The target is a TetR/AcrR family transcriptional regulator from Actinomycetes: MLTAKTGRNSQDKPARTRERYNRDDNVIAAAISVMSEKGYASTSIQEVAERVGVLKGSLYHYFSSKEELLFRILEESHEQSREIHRAVIELDLPPVETLLLYVRRLSEWYLANIERANIFFTEMKHLSGERHVAAAGWGRAFERDISEQVIAGQADGSIRDDIDQRLLTRFIIGAVNNVRFWPSRRSSHKFDDDSIVAALVALIGDSIMPHSYARGPLSPKSASIAFSDPT

The starting design is a 74-residue minibinder: MDDDDEEFLAAFGSADSSFRELFRYFEDRFRRAKARGENSEELRAVFRIFKGAFQDILEELEDEDDDDDDDDDE

Backbone model:
């Protein structure tokens, strides 16, 4: 889809952005690592500078505050989740299939990006002002992305309608959010991430489908979506 | 899962009766898999994920019942 935005009219921006991306990427990764270990409040810019191997003063030339650094981390995480949502919506699937695929891809993203995901969902409260407003908007958009599919699925009969859509939405969000605790609880034992994601998606699907739909044989379409078929 | 989980979920209101049924359905699925010898670390991890999701929702409902507009501060 072509965007109508004019963000590409500055040649200075691409070149400087590339150099900033390389240096900013190292700083962002170090900040994620420190914040994941200690939380936002206990993170110091000094520790981030040490992790990168630069002087603390050098970081203040790129970020005016610890809050701005946090906001950059959250903004990048939001952009990644937006890409996942866009890719799923473009497939133009029925509501329940859209929802389950979105949950699957979000869960995969969580497992591939545990430290970033933890910061994304636990540290937004440390933002203030315009950054707080922006982050609150991201949270509402995430919830709306899921609730729209729940509502549409209840309307077309593919999702149970005996539970308020808000409770189902929050249940699904909570299940996905709690995936982030999976690796840290058993660090000495390796599990197959694909198996965890598949089990999560299957159990969400079974939990939200209506009695008549879930009790009968799985439809060929629902089974193909929720089932990895070796050929 | 035990009677403590039942007591915990009983704190929900009338809309929660169907939500309690959802938790019981999930718990029964886990119990049946465990009875078939499918008590893997993966299955236990998924169960903890879902239990955490239910607990998070209960906490959110308690916050809404507290009525967090600012009339207490004004």
């Amino acid at each position: 889809m072509l965007t109508a935005k004019t963000g590409r009219n500055s040649q200075d921006k691409p070149a400087r952005t590339r150099e900033r991306y390389n240096r900013d990427d190292n700083v962002i990764a170090a900040a994620i690592s420190v914040m994941s270990e200690k939380g936002y409040a206990s993170t110091s810019i000094q520790e981030v500078a040490e992790r990168v191997g630069v002087l603390k003063g050098s970081l203040y030339h790129y970020f005016s505050s610890k809050e701005e650094l946090l906001f950059r981390i959250l903004e990048e995480s939001h952009e990644q989740s937006r890409e996942i949502h866009r890719a799923v919506i473009e497939l133009d699937l029925p509501p329940v299939e859209t929802l389950l695929l979105y949950v699957r891809r979000l869960s995969e993203w969580y497992l591939a990006n545990i430290e970033r995901a933890n910061i994304f969902f636990t540290e937004m409260k440390h933002l203030s002002g315009e950054r707080h407003v922006a982050a609150a908007g991201w949270g509402r958009a995430f919830e709306r992305d899921i609730s729209e599919q729940v509502i549409a699925g209840q309307a077309d009969g593919s999702i149970r309608d005996d539970i308020d859509q808000r409770l189902l939405t929050r249940f699904i969000i909570g299940a996905v959010n709690n995936v982030r605790f999976w690796p840290s609880r058993r660090s000495s034992h390796k599990f197959d991430d694909d198996s965890i994601v598949a089990a999560l998606v299957a159990l969400i699907g079974d939990s939200i489908m209506p009695h008549s739909y879930a009790r009968g044989p799985l439809s060929p379409k629902s089974a193909s979506i929720a089932f990895s078929d070796p050929t | 899962m035990d009677d403590d989980d039942e007591e915990f979920l009983a704190a929900f209101g009338s809309a929660d009766s169907s939500f309690r049924e959802l938790f019981r359905y999930f718990e029964d699925r886990f119990r049946r898999a465990k009875a078939r010898g499918e008590n893997s670390e993966e299955l236990r991890a998924v169960f903890r994920i879902f239990k955490g999701a239910f607990q998070d929702i209960l906490e959110e409902l308690e916050d809404e019942d507290d009525d967090d507009d600012d009339d207490d501060d004004e």

The site is largely helical. Its hydrophobic core includes target Phe171, Ala175, Leu200 and Leu203, bordered by charged residues such as Arg160, Asp162 and Arg170. The binder meets it with its second and third helices. Every structure and outcome here is a computed prediction, and none is a laboratory measurement. Each design is compared with the baseline, the best so far.

L22W is predicted to bind more weakly than the starting design. Leu22, in the binder's second helix, rests against target Ile163 and Ser207. With tryptophan there, the binder cannot be placed with confidence, perhaps because the indole needs too much room.

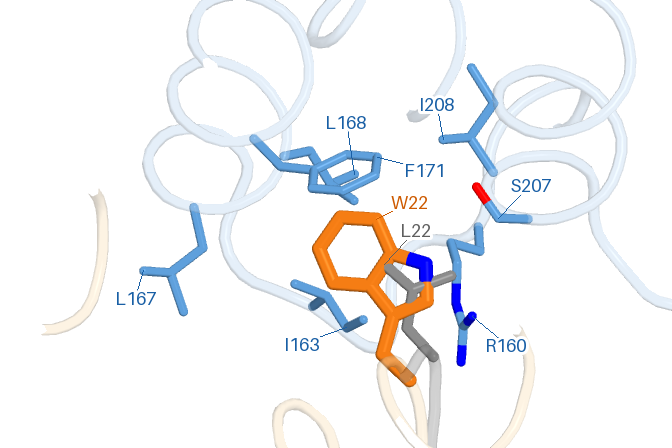
L22W near target Ile163 and Ser207, with the old side chain gray, the new one orange and target residues blue. Dashes in these pictures mark polar contacts in a single prediction; the text follows the consensus of the predictions, so the two can differ.

L22H also scores below the baseline, and its binding mode is uncertain. Histidine is smaller than tryptophan, but its flat, polar ring may be a poor substitute for leucine's branched hydrocarbon beside target Ile163.

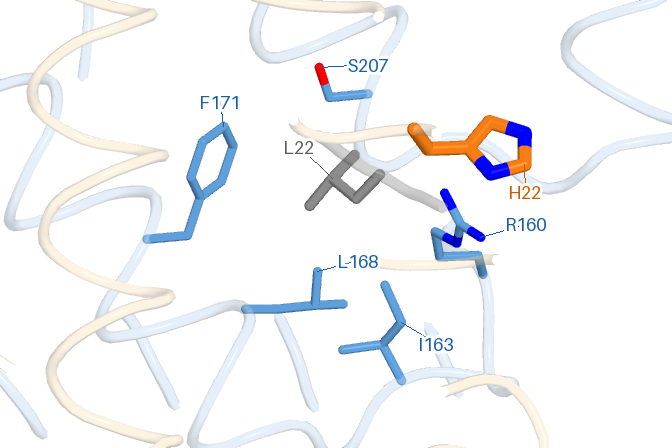
L22H overlaid on the earlier pose, near target Ile163, Leu168 and Ser207.

With F50M, predicted affinity is lower. Phe50, in the binder's third helix, sits among target Phe171, Ala175, Leu200, Leu203 and Ile204. The variant yields no reliable arrangement, suggesting that flexible methionine, though hydrophobic, fills this pocket less well than a rigid ring.

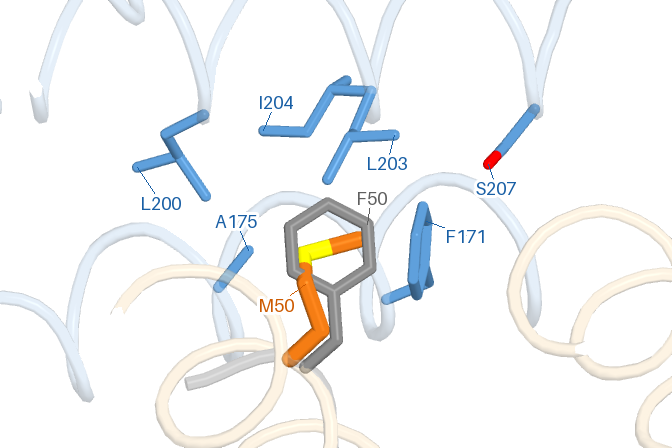
F50M among target Phe171, Ala175, Leu200, Leu203 and Ile204.

F19A/E42Q is expected to hurt. Binder Phe19 covers target Leu167 and Phe171, while Glu42 lies against target Trp182, Phe191 and Ile196. Alanine gives up the ring and glutamine the charge, but the modelled complex is uncertain and neither replacement can be singled out.

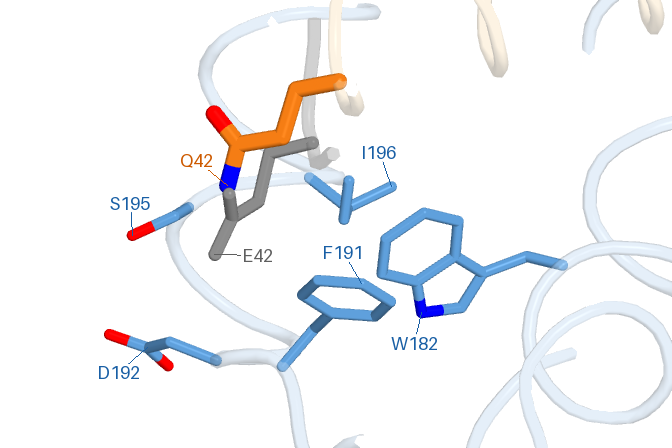
E42Q overlaid on the earlier pose, near target Trp182, Phe191 and Ile196.

E38G/E42V is predicted to bind more tightly and becomes the baseline. Binder loop residue Glu38 has no persistent contact, and glycine only grazes target Thr231. Val42 replaces a carboxylate in hydrophobic surroundings and settles against target Ser195 and Ile196. The binder also shifts, bringing its Leu22, Tyr25 and Arg29 against target Leu168, His211 and Asp206, respectively.

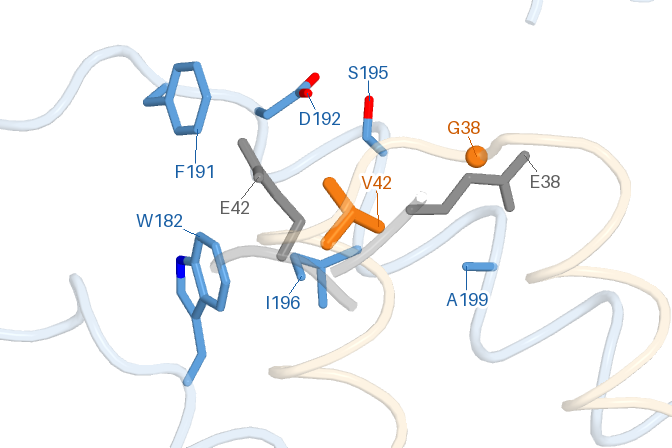
E42V and E38G, with target Trp182, Phe191, Ser195 and Ile196.

V42E scores far below this new baseline. Restoring glutamate while keeping Gly38 leaves no dependable binding mode, so Val42 matters in this background. A small nonpolar side chain probably suits target Ile196 better than a charge that must shed water to approach it.

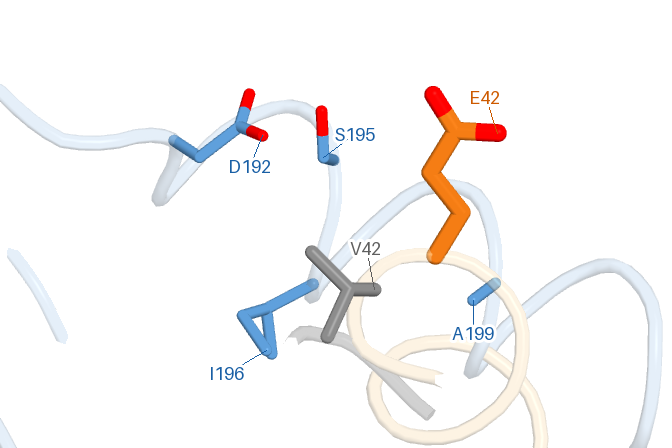
V42E overlaid on the earlier pose, near target Asp192, Ser195 and Ile196.

For F19Y/R36F, predicted affinity falls. Both positions lie in the binder's second helix, Phe19 touching target Leu167 and Arg36 lying along target Ala226 and Phe227. The position of the variant is unresolved, and either the added hydroxyl or the exchange of arginine for a ring could be responsible.

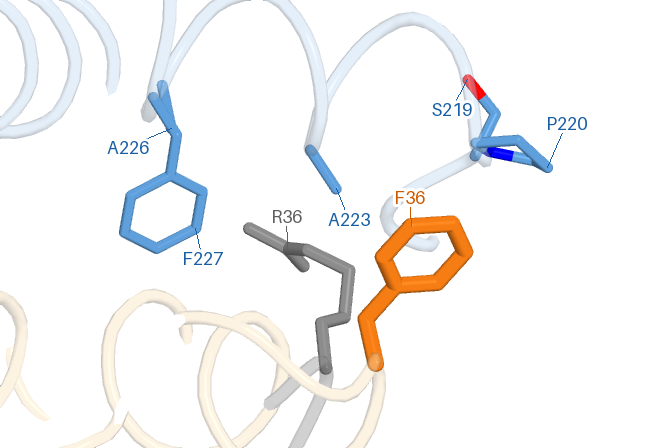
R36F near target Pro220, Ala226 and Phe227.

A53I is predicted to bind much more weakly. Binder Ala53 faces target Gly174 and Ala175, whose small size lets helices approach closely. No trustworthy complex emerges with isoleucine, whose branched bulk probably holds them apart.

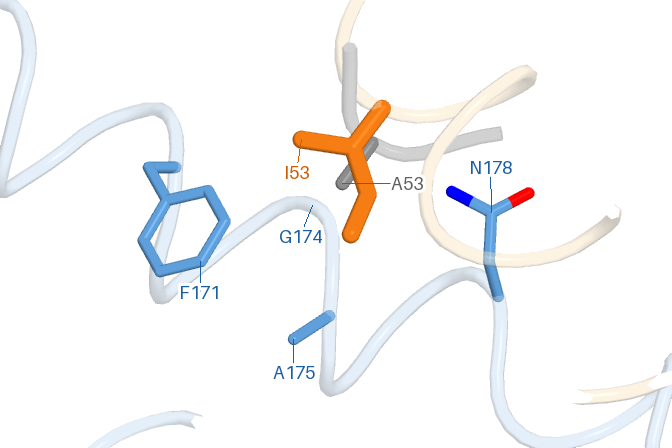
A53I opposite target Phe171, Gly174 and Ala175.

I49L is expected to hurt badly. Ile49, in the binder's third helix, fits against target Ala175, Asn178 and Val179, whereas the leucine variant has no well-defined placement. The side chains are isomers, so the position of the branch appears to matter more than size.

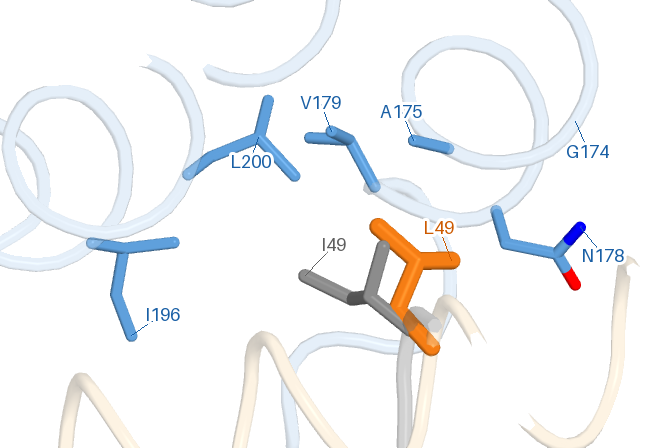
I49L overlaid on the earlier pose, near target Ala175, Asn178 and Val179.

L22Y scores below the baseline. Tyrosine keeps leucine's contacts with target Ile163, Leu168 and Phe171, reaches Arg160, and forms hydrogen bonds to Ser207. Binder Phe26 and Ala53 also gain contact with target Phe171, although binder Tyr25 loses target His211. These contacts do not readily explain the decline, but tryptophan, histidine and tyrosine together suggest that this position prefers an aliphatic side chain to a ring.

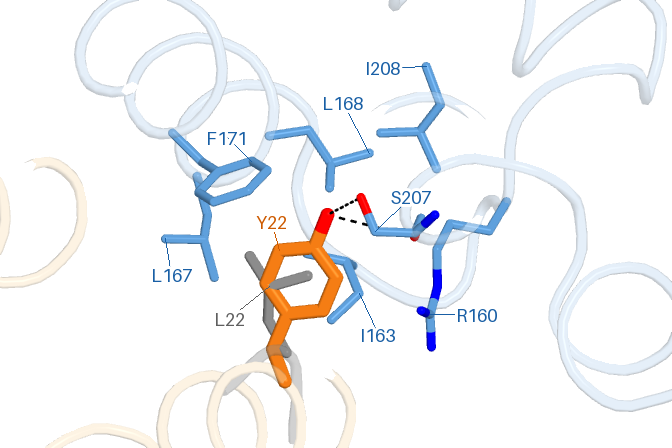
L22Y among target Arg160, Ile163, Leu168, Phe171 and Ser207.

Predicted affinity is far lower with F30M/I57Q, and the model cannot settle on a complex. In the baseline, binder Phe30 only brushes target Leu203, while Ile57 is seated against target Leu167, Arg170 and Phe171. A polar amide in that largely nonpolar seat is a plausible cause, though the replacements are not tested separately.

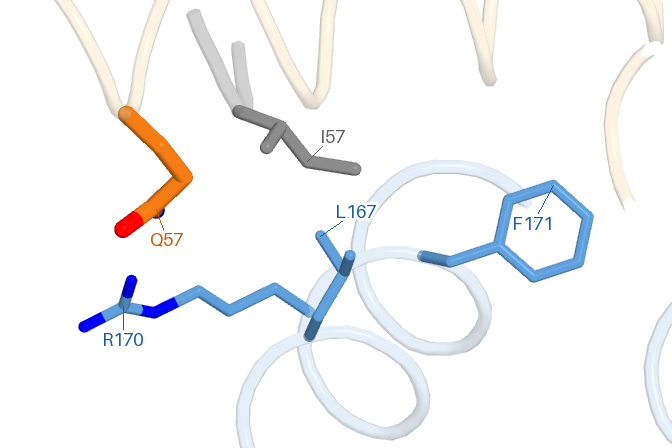
I57Q overlaid on the earlier pose, near target Leu167, Arg170 and Phe171.

E21R is expected to help and is carried forward. Glu21, in the binder's second helix, forms a salt bridge with target Arg160 but sits near the like charge of Asp162. Arginine gives up the bridge, removes that repulsion and lies against target Ile163. Binder Leu22 gains target Leu167, while Tyr25 loses target His211. Better packing and a more suitable charge near Asp162 may outweigh the losses.

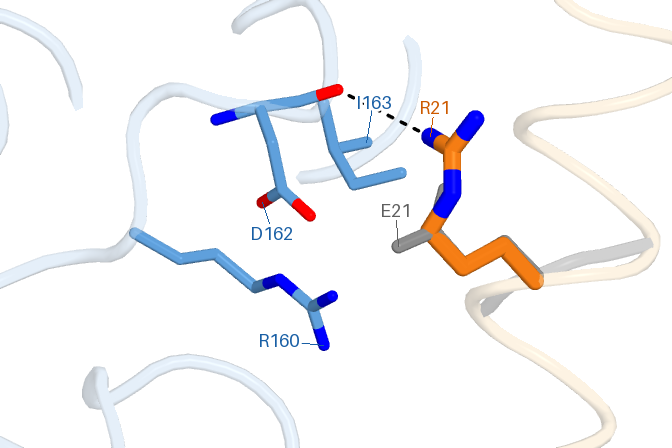
E21R beside target Arg160, Asp162 and Ile163.

R21Q is predicted to bind more weakly than the arginine baseline. The binder shifts, and glutamine retains target Ile163 while donating a hydrogen bond to Asp162. Since both glutamate and glutamine fare worse than arginine, its positive charge or greater reach probably contributes.

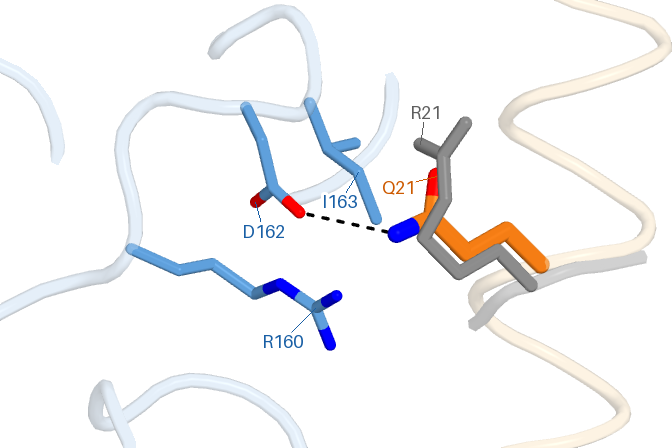
R21Q beside target Arg160, Asp162 and Ile163.

I57L/E60L scores far below the baseline. In the binder's third helix, Leu57 keeps isoleucine's partners, target Leu167, Arg170 and Phe171, but Leu60 loses glutamate's salt bridge to Arg170 and finds no lasting contact. Elsewhere, binder Tyr25 regains target His211 and Leu22 loses target Leu167. The missing bridge is the likeliest explanation, although altered shape at position 57 may contribute.

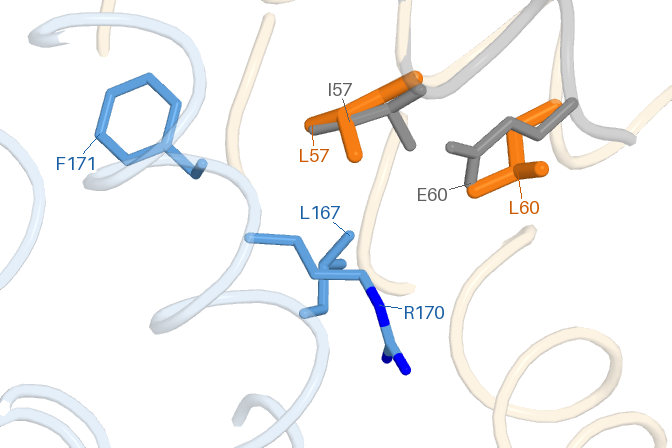
I57L and E60L near target Leu167, Arg170 and Phe171.

With Y25R/R48T, predicted affinity is higher, and both replacements are kept. Binder Tyr25 rests on target Ser207. Arginine preserves that contact, adds His211 and donates hydrogen bonds to the backbone of Asp206 and Met209, despite approaching the like charge of Arg160. Thr48 has no regular partner but removes a positive charge near target Arg186. The binder shifts, and its Ala53 gains contact with target Ala175. Either the new hydrogen bonds or the relieved repulsion could account for the improvement.

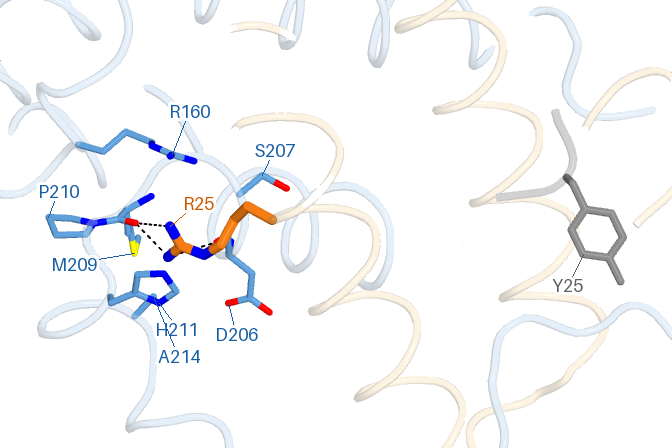
Y25R, with the old binder overlaid on the new pose, near target Arg160, Asp206, Ser207, Met209 and His211.

The best design overall carries E21R/Y25R/E38G/E42V/R48T. It scores far above the starting design, and its interface is predicted with confidence.

Its sequence is: MDDDDEEFLAAFGSADSSFRRLFRRFEDRFRRAKARGGNSEVLRAVFTIFKGAFQDILEELEDEDDDDDDDDDE

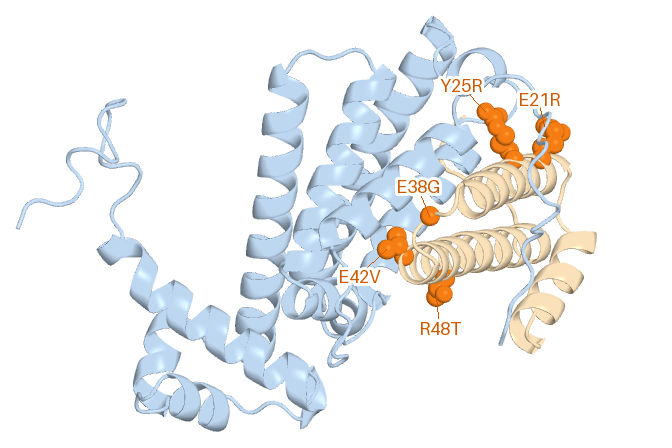
The final complex, with the target pale blue, the binder pale orange and side chains that differ from the start as orange spheres.

For this target, the predictions favor a closely fitted hydrophobic center. The binder's third helix supplies phenylalanine at 50 for the pocket around target Phe171 and Leu200, isoleucine at 49 against Val179, alanine at 53 opposite Gly174, and valine at 42 against Ile196. Its second helix supplies leucine at 22 beside target Ile163. Binder Phe19 and Ile57 also appear worth keeping, though they are changed only in pairs.

At the rim, the predictions favor charges matched to their neighbors. Binder Arg21 forms a salt bridge with target Asp162 in the final complex. With less certainty, arginine at 25 suits the backbone carbonyls of target Asp206 and Met209, glutamate at 60 suits Arg170, and a neutral residue at 48 avoids repelling Arg186. The choices to avoid are rings at 22, glutamate at 42 and bulk at 53, along with even the conservative replacements of leucine at 49 and methionine at 50.